Substitutions in an antibody Fv against a Julieunavirus protein

The target is a helix-turn-helix DNA binding domain protein from Julieunavirus: MSPREEVGLPKYPDVEVELLGQDGNGFGIVAKVQRALRQAGVPAAEVTAYVNEATDGDYDNLLAVTGQWITIR

The starting Fv, with heavy (HC) and light (LC) chains each numbered sequentially, is: VH: QVQLQESGPGLVKPSQTLSLSCTVSGGSDSDSLYISSWIRQYPGKGLEWIGYISYKGYTNYNPSLKSRITISQHTSENQFSLKLNSVTVADTAVYYCARFVYDVDTATYNTIWGQGTMVTVSS VL: QSVLTQPPSASGSPGQSVTISCTGTSSDVGRLSSVSWYQHHPGKAPKLIISEDDIRQSGVPDRFSGSKSGNTASLTVSGLQAEDEAEYYCSSYLRGNRQVFGGGTKLTVL

Predicted complex (target, then binder):
């Protein structure tokens, strides 16, 4: 089954990033997630894909993409 | 290396539209992620964020000004602009352009500002 | 409505340490997100010196340091020098990537 059929499960569910819930710094969020993905050994092409997806939209898109890729805690 | 310079009129009459441009020189933006911002500083007061436009053209505006703001970019000319409609004396300020640049390779960012341009709104 | 509160002024003698505070004061801030510090000398462009609470920017002397605890961020300038005389602004974000600034602190070197 495709990842879309498992709605609510991120692409890398074991990668956890603490966001403050009200953190409005979008590039700060991207930086934290990018570092976490790299530390988890996610391939560089996948890390680049996350960055491009998260930044190709407004702030709401950035949050949505982030939740699709990693576990927000 | 990257430098920003504001340009536009120093004096604008009430009810008119304030139009400013920002020219970006030095460096290359072709592979960079960035946000191009406008910030202003009132006489004797602090800074107020006006809004930004992303390298992909997505805008975000200060809600208190949103109905009067248009921020645009002209990438082929290394410029971005601010229009603020229906100005009053309260819009008198030093206007800064700034660019927030994200470096994907290092997962770090920096912000580069222009020197500012004074705009007075007066009859 | 100032969302971030800074003291309007601070001072110290050469070689001393000065700490400038930045406190979230609005319920809309809730918990203060990542904080940046800008140095502004009159007639020049503002300069980012600290990002993400405590990350010193390239070319910034290590006598500048940032920290954050709870709803308060701090900029500390140790070994104070005459060139440190400037206005200092903290900045953070409200929900939706909306930038906000503190009112600024005029640092005087005595």
């Amino acid at each position: 089954m495709s990842p879309r059929e498992e709605v609510g499960l991120p692409k890398y569910p074991d990668v956890e990033v603490e966001l403050l819930g009200q953190d409005g710094n979008g590039f700060g969020i991207v930086a934290k997630v990018q570092r976490a993905l790299r530390q988890a050994g996610v391939p560089a092409a996948e890390v680049t894909a996350y960055v491009n997806e998260a930044t190709d939209g407004d702030y709401d898109n950035l949050l949505a993409v982030t939740g699709q890729w990693i576990t927000i805690r | 290396q990257v430098q920003l310079q504001e340009s536009g009129p120093g004096l604008v009459k009430p009810s008119q539209t304030l139009s400013l441009s920002c020219t970006v020189s030095g460096g290359s933006d072709s592979d960079s992620l960035y946000i191009s911002s406008w910030i202003r500083q009132y006489p004797g007061k602090g800074l107020e964020w006006i809004g930004y436009i992303s390298y992909k053209g997505y805008t975000n505006y200060n809600p208190s000004l949103k109905s009067r703001i248009t921020i645009s970019q002209h990438t082929s000319e290394n410029q971005f602009s601010l229009k603020l409609n229906s100005v009053t004396v309260a819009d008198t300020a030093v206007y800064y352009c700034a660019r927030f640049v994200y470096d994907v390779d290092t997962a770090t960012y920096n912000t580069i500002w222009g020197q500012g341009t004074m705009v007075t709104v007066s009859s | 409505q100032s969302v971030l509160t800074q003291p309007p002024s601070a001072s110290g003698s050469p070689g001393q340490s000065v700490t400038i505070s930045c406190t979230g004061t609005s319920s809309d801030v809730g918990r203060l997100s990542s904080v940046s510090w800008y140095q502004h000398h009159p007639g020049k462009a503002p300069k980012l010196i600290i990002s993400e609470d405590d990350i010193r920017q390239s070319g910034v002397p290590d006598r500048f340091s940032g920290s954050k605890s709870g709803n308060t961020a701090s900029l500390t300038v140790s070994g104070l020098q005459a060139e440190d005389e400037a206005e200092y602004y903290c900045s953070s974000y409200l929900r939706g990537n909306r930038q906000v600034f503190g009112g600024g602190t005029k640092l005087t070197v005595l």

All structures and binding effects described here are predicted by computation, not measured.

Is binding impaired by HC V104I?

Prediction: Yes, severely. In the starting design, our first reference, HC V104 in CDR-H3 hydrogen bonds through its backbone to target Q34 and R38. Isoleucine adds just one carbon, yet the candidate cannot be placed reliably on the target. The contacts do not explain why.

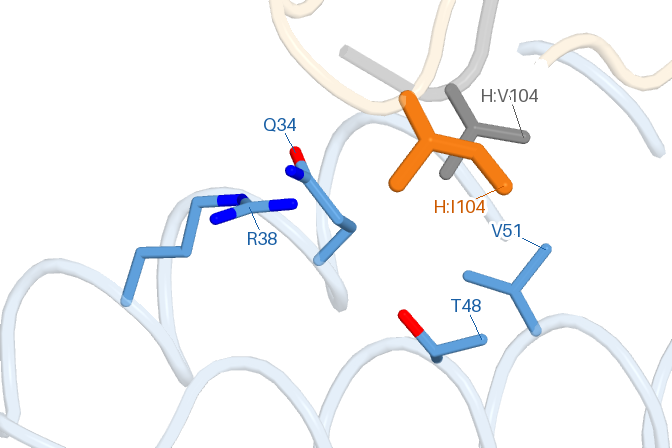
HC V104I near target Q34, R38, T48 and V51, with the old side chain gray, the new one orange and target residues blue. In every panel, a dashed line is a polar contact in that particular model; the description keeps to bonds found in a majority of the models.

Compared with the reference, does LC L94A/G96A improve binding?

Prediction: No, binding declines sharply. Both CDR-L3 residues originally graze target G24, and LC G96 also brushes target Y59. The candidate's binding position is uncertain. Trimming leucine and restricting a flexible glycine could each reshape the loop, but their effects cannot be separated here.

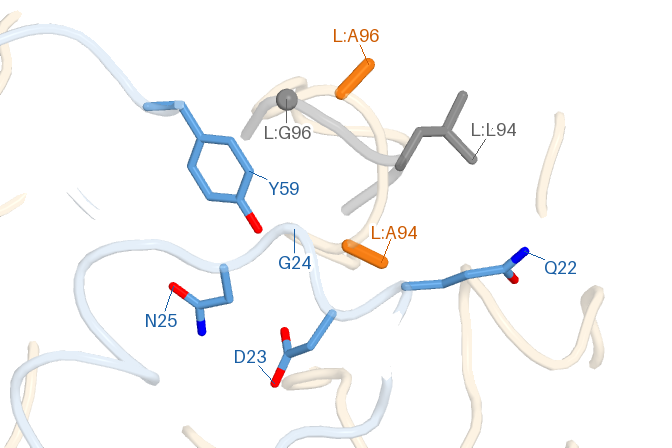
LC L94A/G96A overlaid on the reference pose, near target Q22, D23, G24, N25 and Y59.

For binding, is HC V104I/LC G96A an improvement or a regression?

Prediction: A large regression. No dependable pose emerges to show what becomes of the CDR-H3 bonds to target Q34 and R38. HC V104I already fares badly alone, so this says little about LC G96A.

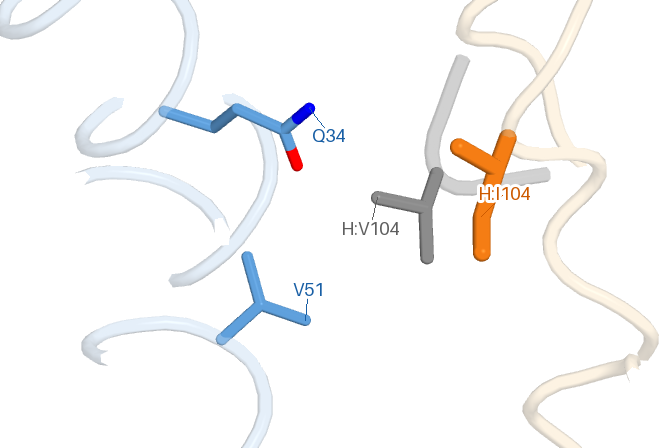
HC V104I overlaid on the reference pose, near target Q34 and V51.

How does HC A107E/LC L94V affect the thermodynamic favourability of binding?

Prediction: It falls steeply. HC A107 in CDR-H3 rests against target Q34 and bonds through its backbone to target R35, while LC L94 skims target G24. Glutamate might seem a good partner for arginine, but it may crowd a spot suited to alanine. With two substitutions and no trustworthy pose, the cause stays open.

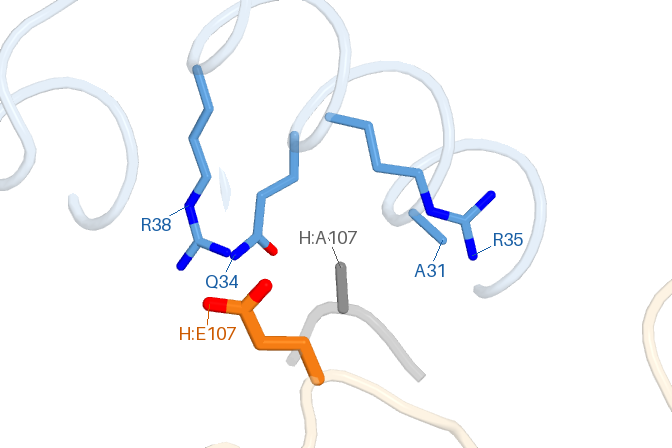
HC A107E overlaid on the reference pose, near target A31, Q34, R35 and R38.

With LC S33V/N97R, does the binder become less sticky toward the target?

Prediction: Yes, much less sticky. LC S33 in CDR-L1 lies against target D23. LC N97 in CDR-L3 hydrogen bonds to the backbone of target G24 and G26 and touches target Y59. The candidate's placement is unreliable. Either a hydrophobic valine beside aspartate or a long arginine against this glycine-rich loop could be responsible.

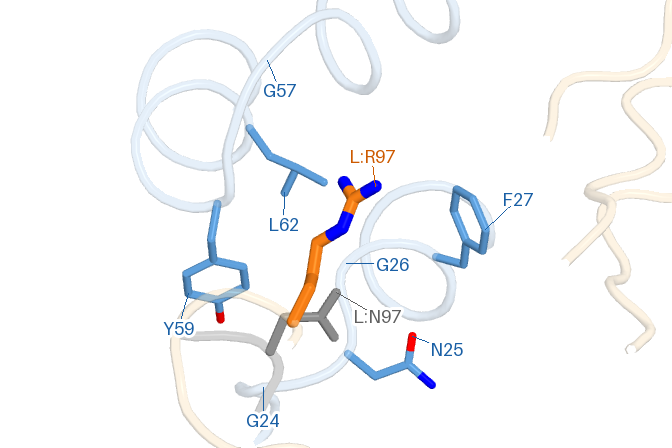
LC N97R near target G24, N25, G26, F27, G57, Y59 and L62.

Is binding impaired by LC G96P?

Prediction: Yes, greatly. The glycine makes only slight contact with target G24 and Y59, yet with proline no clear binding position is found. Every candidate replacing this glycine fares badly, suggesting that its backbone freedom helps position neighbouring LC N97.

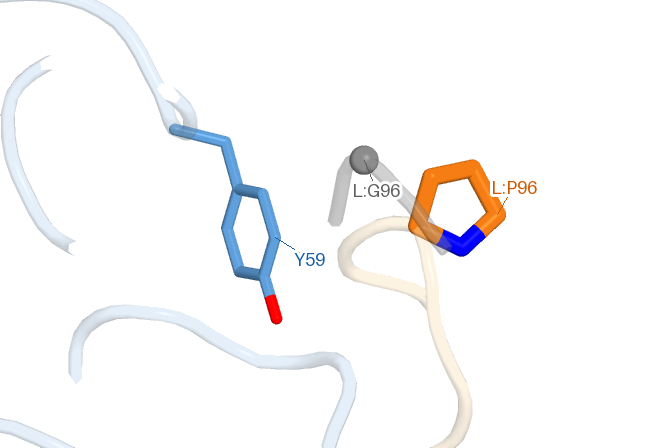
LC G96P beside target Y59.

Does the LC R31S version bind better than the reference?

Prediction: No, binding is on a par. This CDR-L1 arginine only brushes target L20 and Q22, so there is apparently little to lose. Serine makes no lasting contact, while HC A107 gains packing against target R35. The starting design remains the reference.

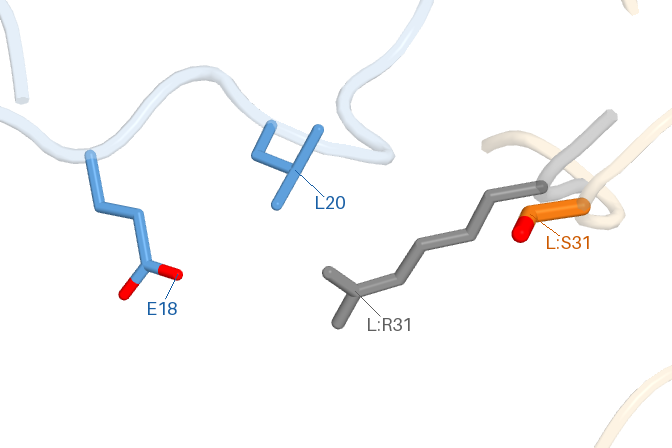
LC R31S near target E18 and L20.

Is HC Y102R an improvement or a regression in binding?

Prediction: A major regression. This CDR-H3 tyrosine lies across target F27, V30 and A31 and hydrogen bonds to target Q34. With arginine, the pose becomes doubtful. A flexible, charged side chain is probably a poor substitute for a ring fitted to this hydrophobic helix face.

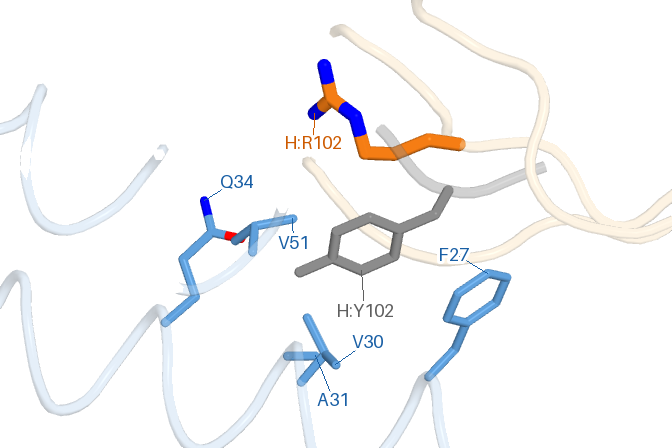
HC Y102R overlaid on the reference pose, near target F27, V30, A31, Q34 and V51.

What does HC I35S do to the favourability of binding?

Prediction: It goes up, and this candidate becomes the reference. The CDR-H1 isoleucine presses against target F27, which serine hardly reaches. Elsewhere, LC R95 gains packing on target Y59 and a salt bridge to target D60, while LC S34 loses its hydrogen bond to target N25 and LC N97 leaves target Y59. The benefit may come from this resettling, since the local contact does not explain it.

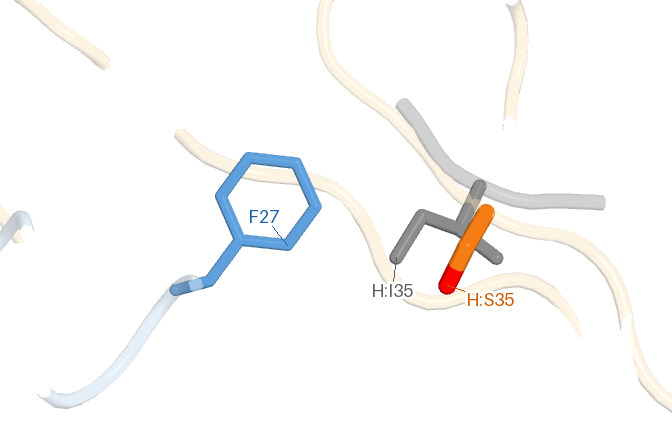
HC I35S beside target F27.

Does HC S32T make the binder less sticky?

Prediction: No, about equally sticky. Neither residue at this CDR-H1 position holds a target contact, so the extra methyl group probably matters little. Neighbouring HC L33 gains contact with target T55, but the reference stays unchanged.

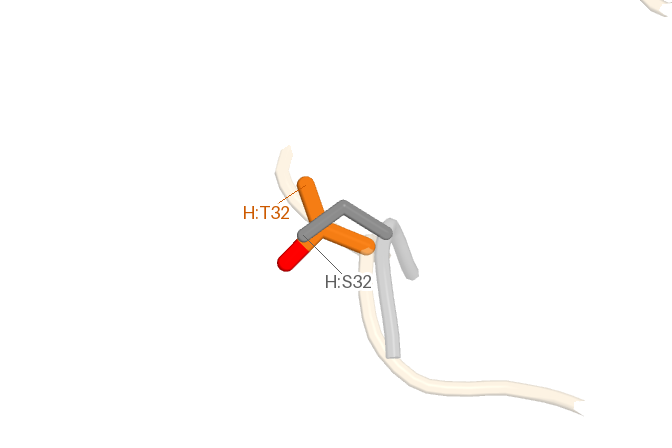
HC S32T, with no target residue close enough to be drawn.

Is binding impaired by LC R95K?

Prediction: No, it is preserved. Lysine keeps the CDR-L3 packing against target Y59 but loses the salt bridge to target D60, and HC L33 again meets target T55. The bridge appears dispensable, as exposed charge pairs often are. The reference keeps arginine.

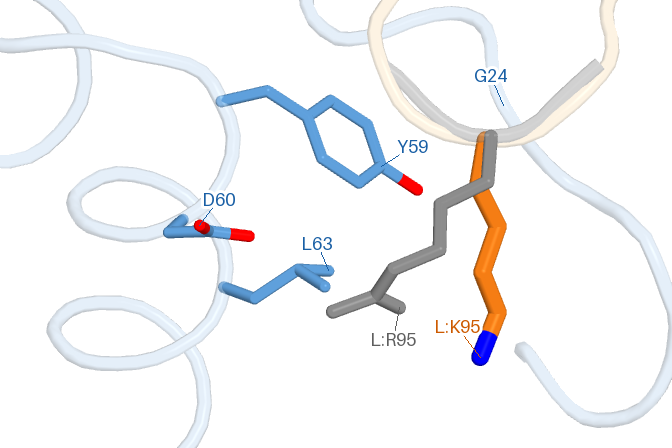
LC R95K near target G24, Y59, D60 and L63.

Compared with the reference, does HC V104I/LC R95K improve binding?

Prediction: Yes, binding improves, and both substitutions enter the reference. HC I104 keeps the backbone bonds to target Q34 and R38 and adds hydrophobic contact with target T48 and V51. LC K95 touches target Q22 and Y59 without the D60 bridge, and HC Y109 gains target F27.

Because LC R95K alone is neutral, the isoleucine probably supplies the gain. Yet it fares very badly in the starting design, so its value seems to depend on HC I35S, LC R95K or both.

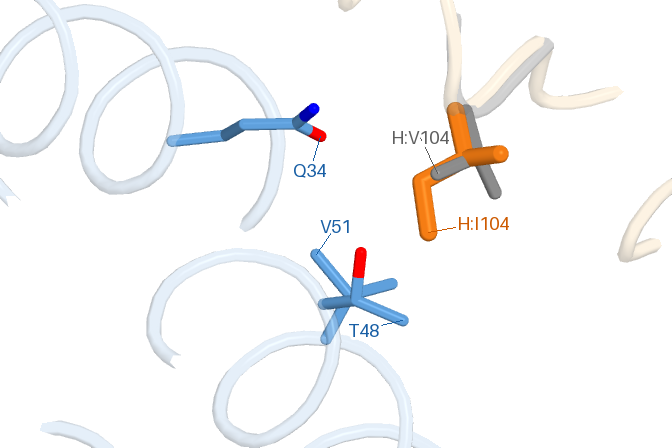
HC V104I near target Q34, T48 and V51.

In binding terms, is HC Y102W an improvement or a regression?

Prediction: A large regression. Tryptophan retains target A31 and the hydrogen bond to target Q34, but gives up target F27 and V30. HC F100 also loses target F27, HC I104 loses its backbone bond to target Q34, and HC Y58 shifts from target D58 to D56. Together with the arginine result, this suggests the site needs tyrosine's particular shape, with aromatic character alone being insufficient.

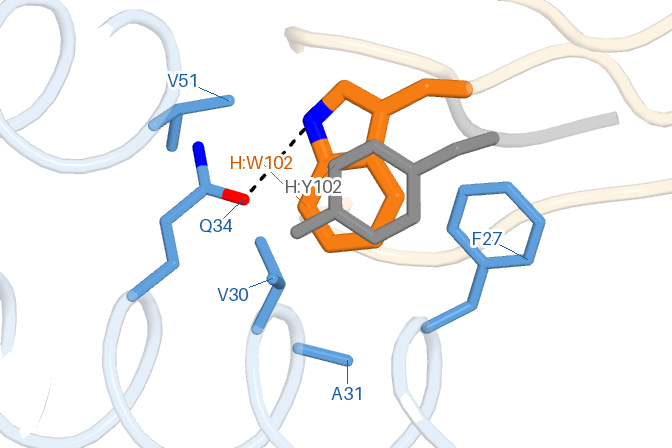
HC Y102W near target F27, V30, A31, Q34 and V51.

How is the favourability of binding affected by HC S35Y?

Prediction: It rises, making this the reference. Tyrosine packs against target F27, which serine only grazes, and HC Y102 gains target V51. HC Y58 trades target D58 for packing and a hydrogen bond with target D56, while HC K56 loses its salt bridge to that aspartate. Ring against ring is a plausible benefit. Size alone cannot be the rule, since serine earlier outperforms isoleucine.

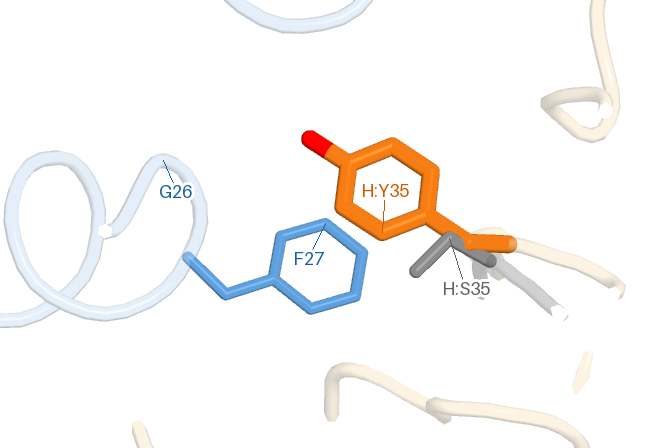
HC S35Y near target G26 and F27.

With HC I104H/LC E52H, does the binder become less sticky?

Prediction: Yes, far less sticky. HC H104 keeps its backbone bonds and its contact with target V51 but loses target T48. In CDR-L2, LC E52 forms a salt bridge with target R35, whereas histidine merely brushes target G28. LC S34 also loses its hold on target N25. Poorer hydrophobic fit and the missing negative charge may both contribute, but neither is tested alone.

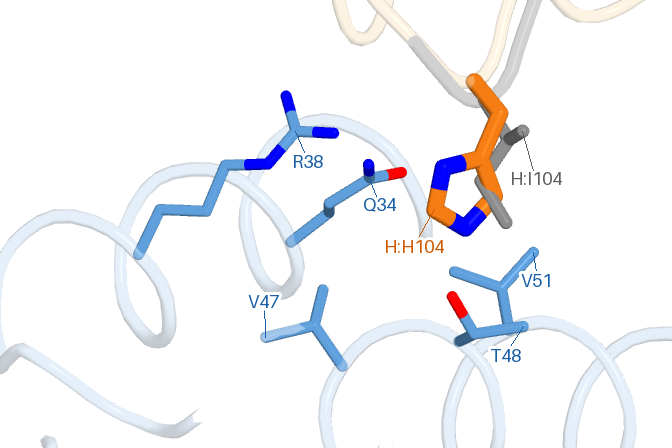
HC I104H near target Q34, R38, V47, T48 and V51.

The best design overall carries HC I35Y/V104I/LC R95K and is predicted to bind far better than the start: VH: QVQLQESGPGLVKPSQTLSLSCTVSGGSDSDSLYYSSWIRQYPGKGLEWIGYISYKGYTNYNPSLKSRITISQHTSENQFSLKLNSVTVADTAVYYCARFVYDIDTATYNTIWGQGTMVTVSS VL: QSVLTQPPSASGSPGQSVTISCTGTSSDVGRLSSVSWYQHHPGKAPKLIISEDDIRQSGVPDRFSGSKSGNTASLTVSGLQAEDEAEYYCSSYLKGNRQVFGGGTKLTVL

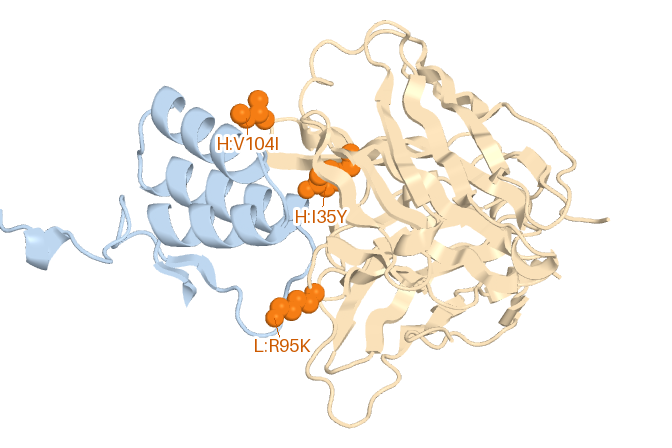
The whole final complex, with the target pale blue, the binder pale orange and side chains that differ from the start as orange spheres.

For this target, the predictions favour aromatic side chains at HC Y35, F100, Y102 and Y109 around target F27, with tyrosine specifically at HC 102. Isoleucine at HC 104 suits target T48 and V51, though only alongside other substitutions. The backbone of HC I104, D105 and A107 holds target Q34, R35 and R38, and acidic LC E52 pairs with target R35.

The favoured design also sets HC Y55, K56 and Y58 against the target's T55 to G57 stretch. Polar LC S34 and N97, with LC Y93, engage the target's G24 to G26 loop. HC 32, LC 31 and LC 95 tolerate the substitutions tried, although LC R31 ends up in a salt bridge with target E18.

The predictions argue against proline at LC 96 and arginine or tryptophan at HC 102. Replacing HC A107 or LC S33, E52, L94 or N97 also looks risky, though that evidence comes only from paired substitutions.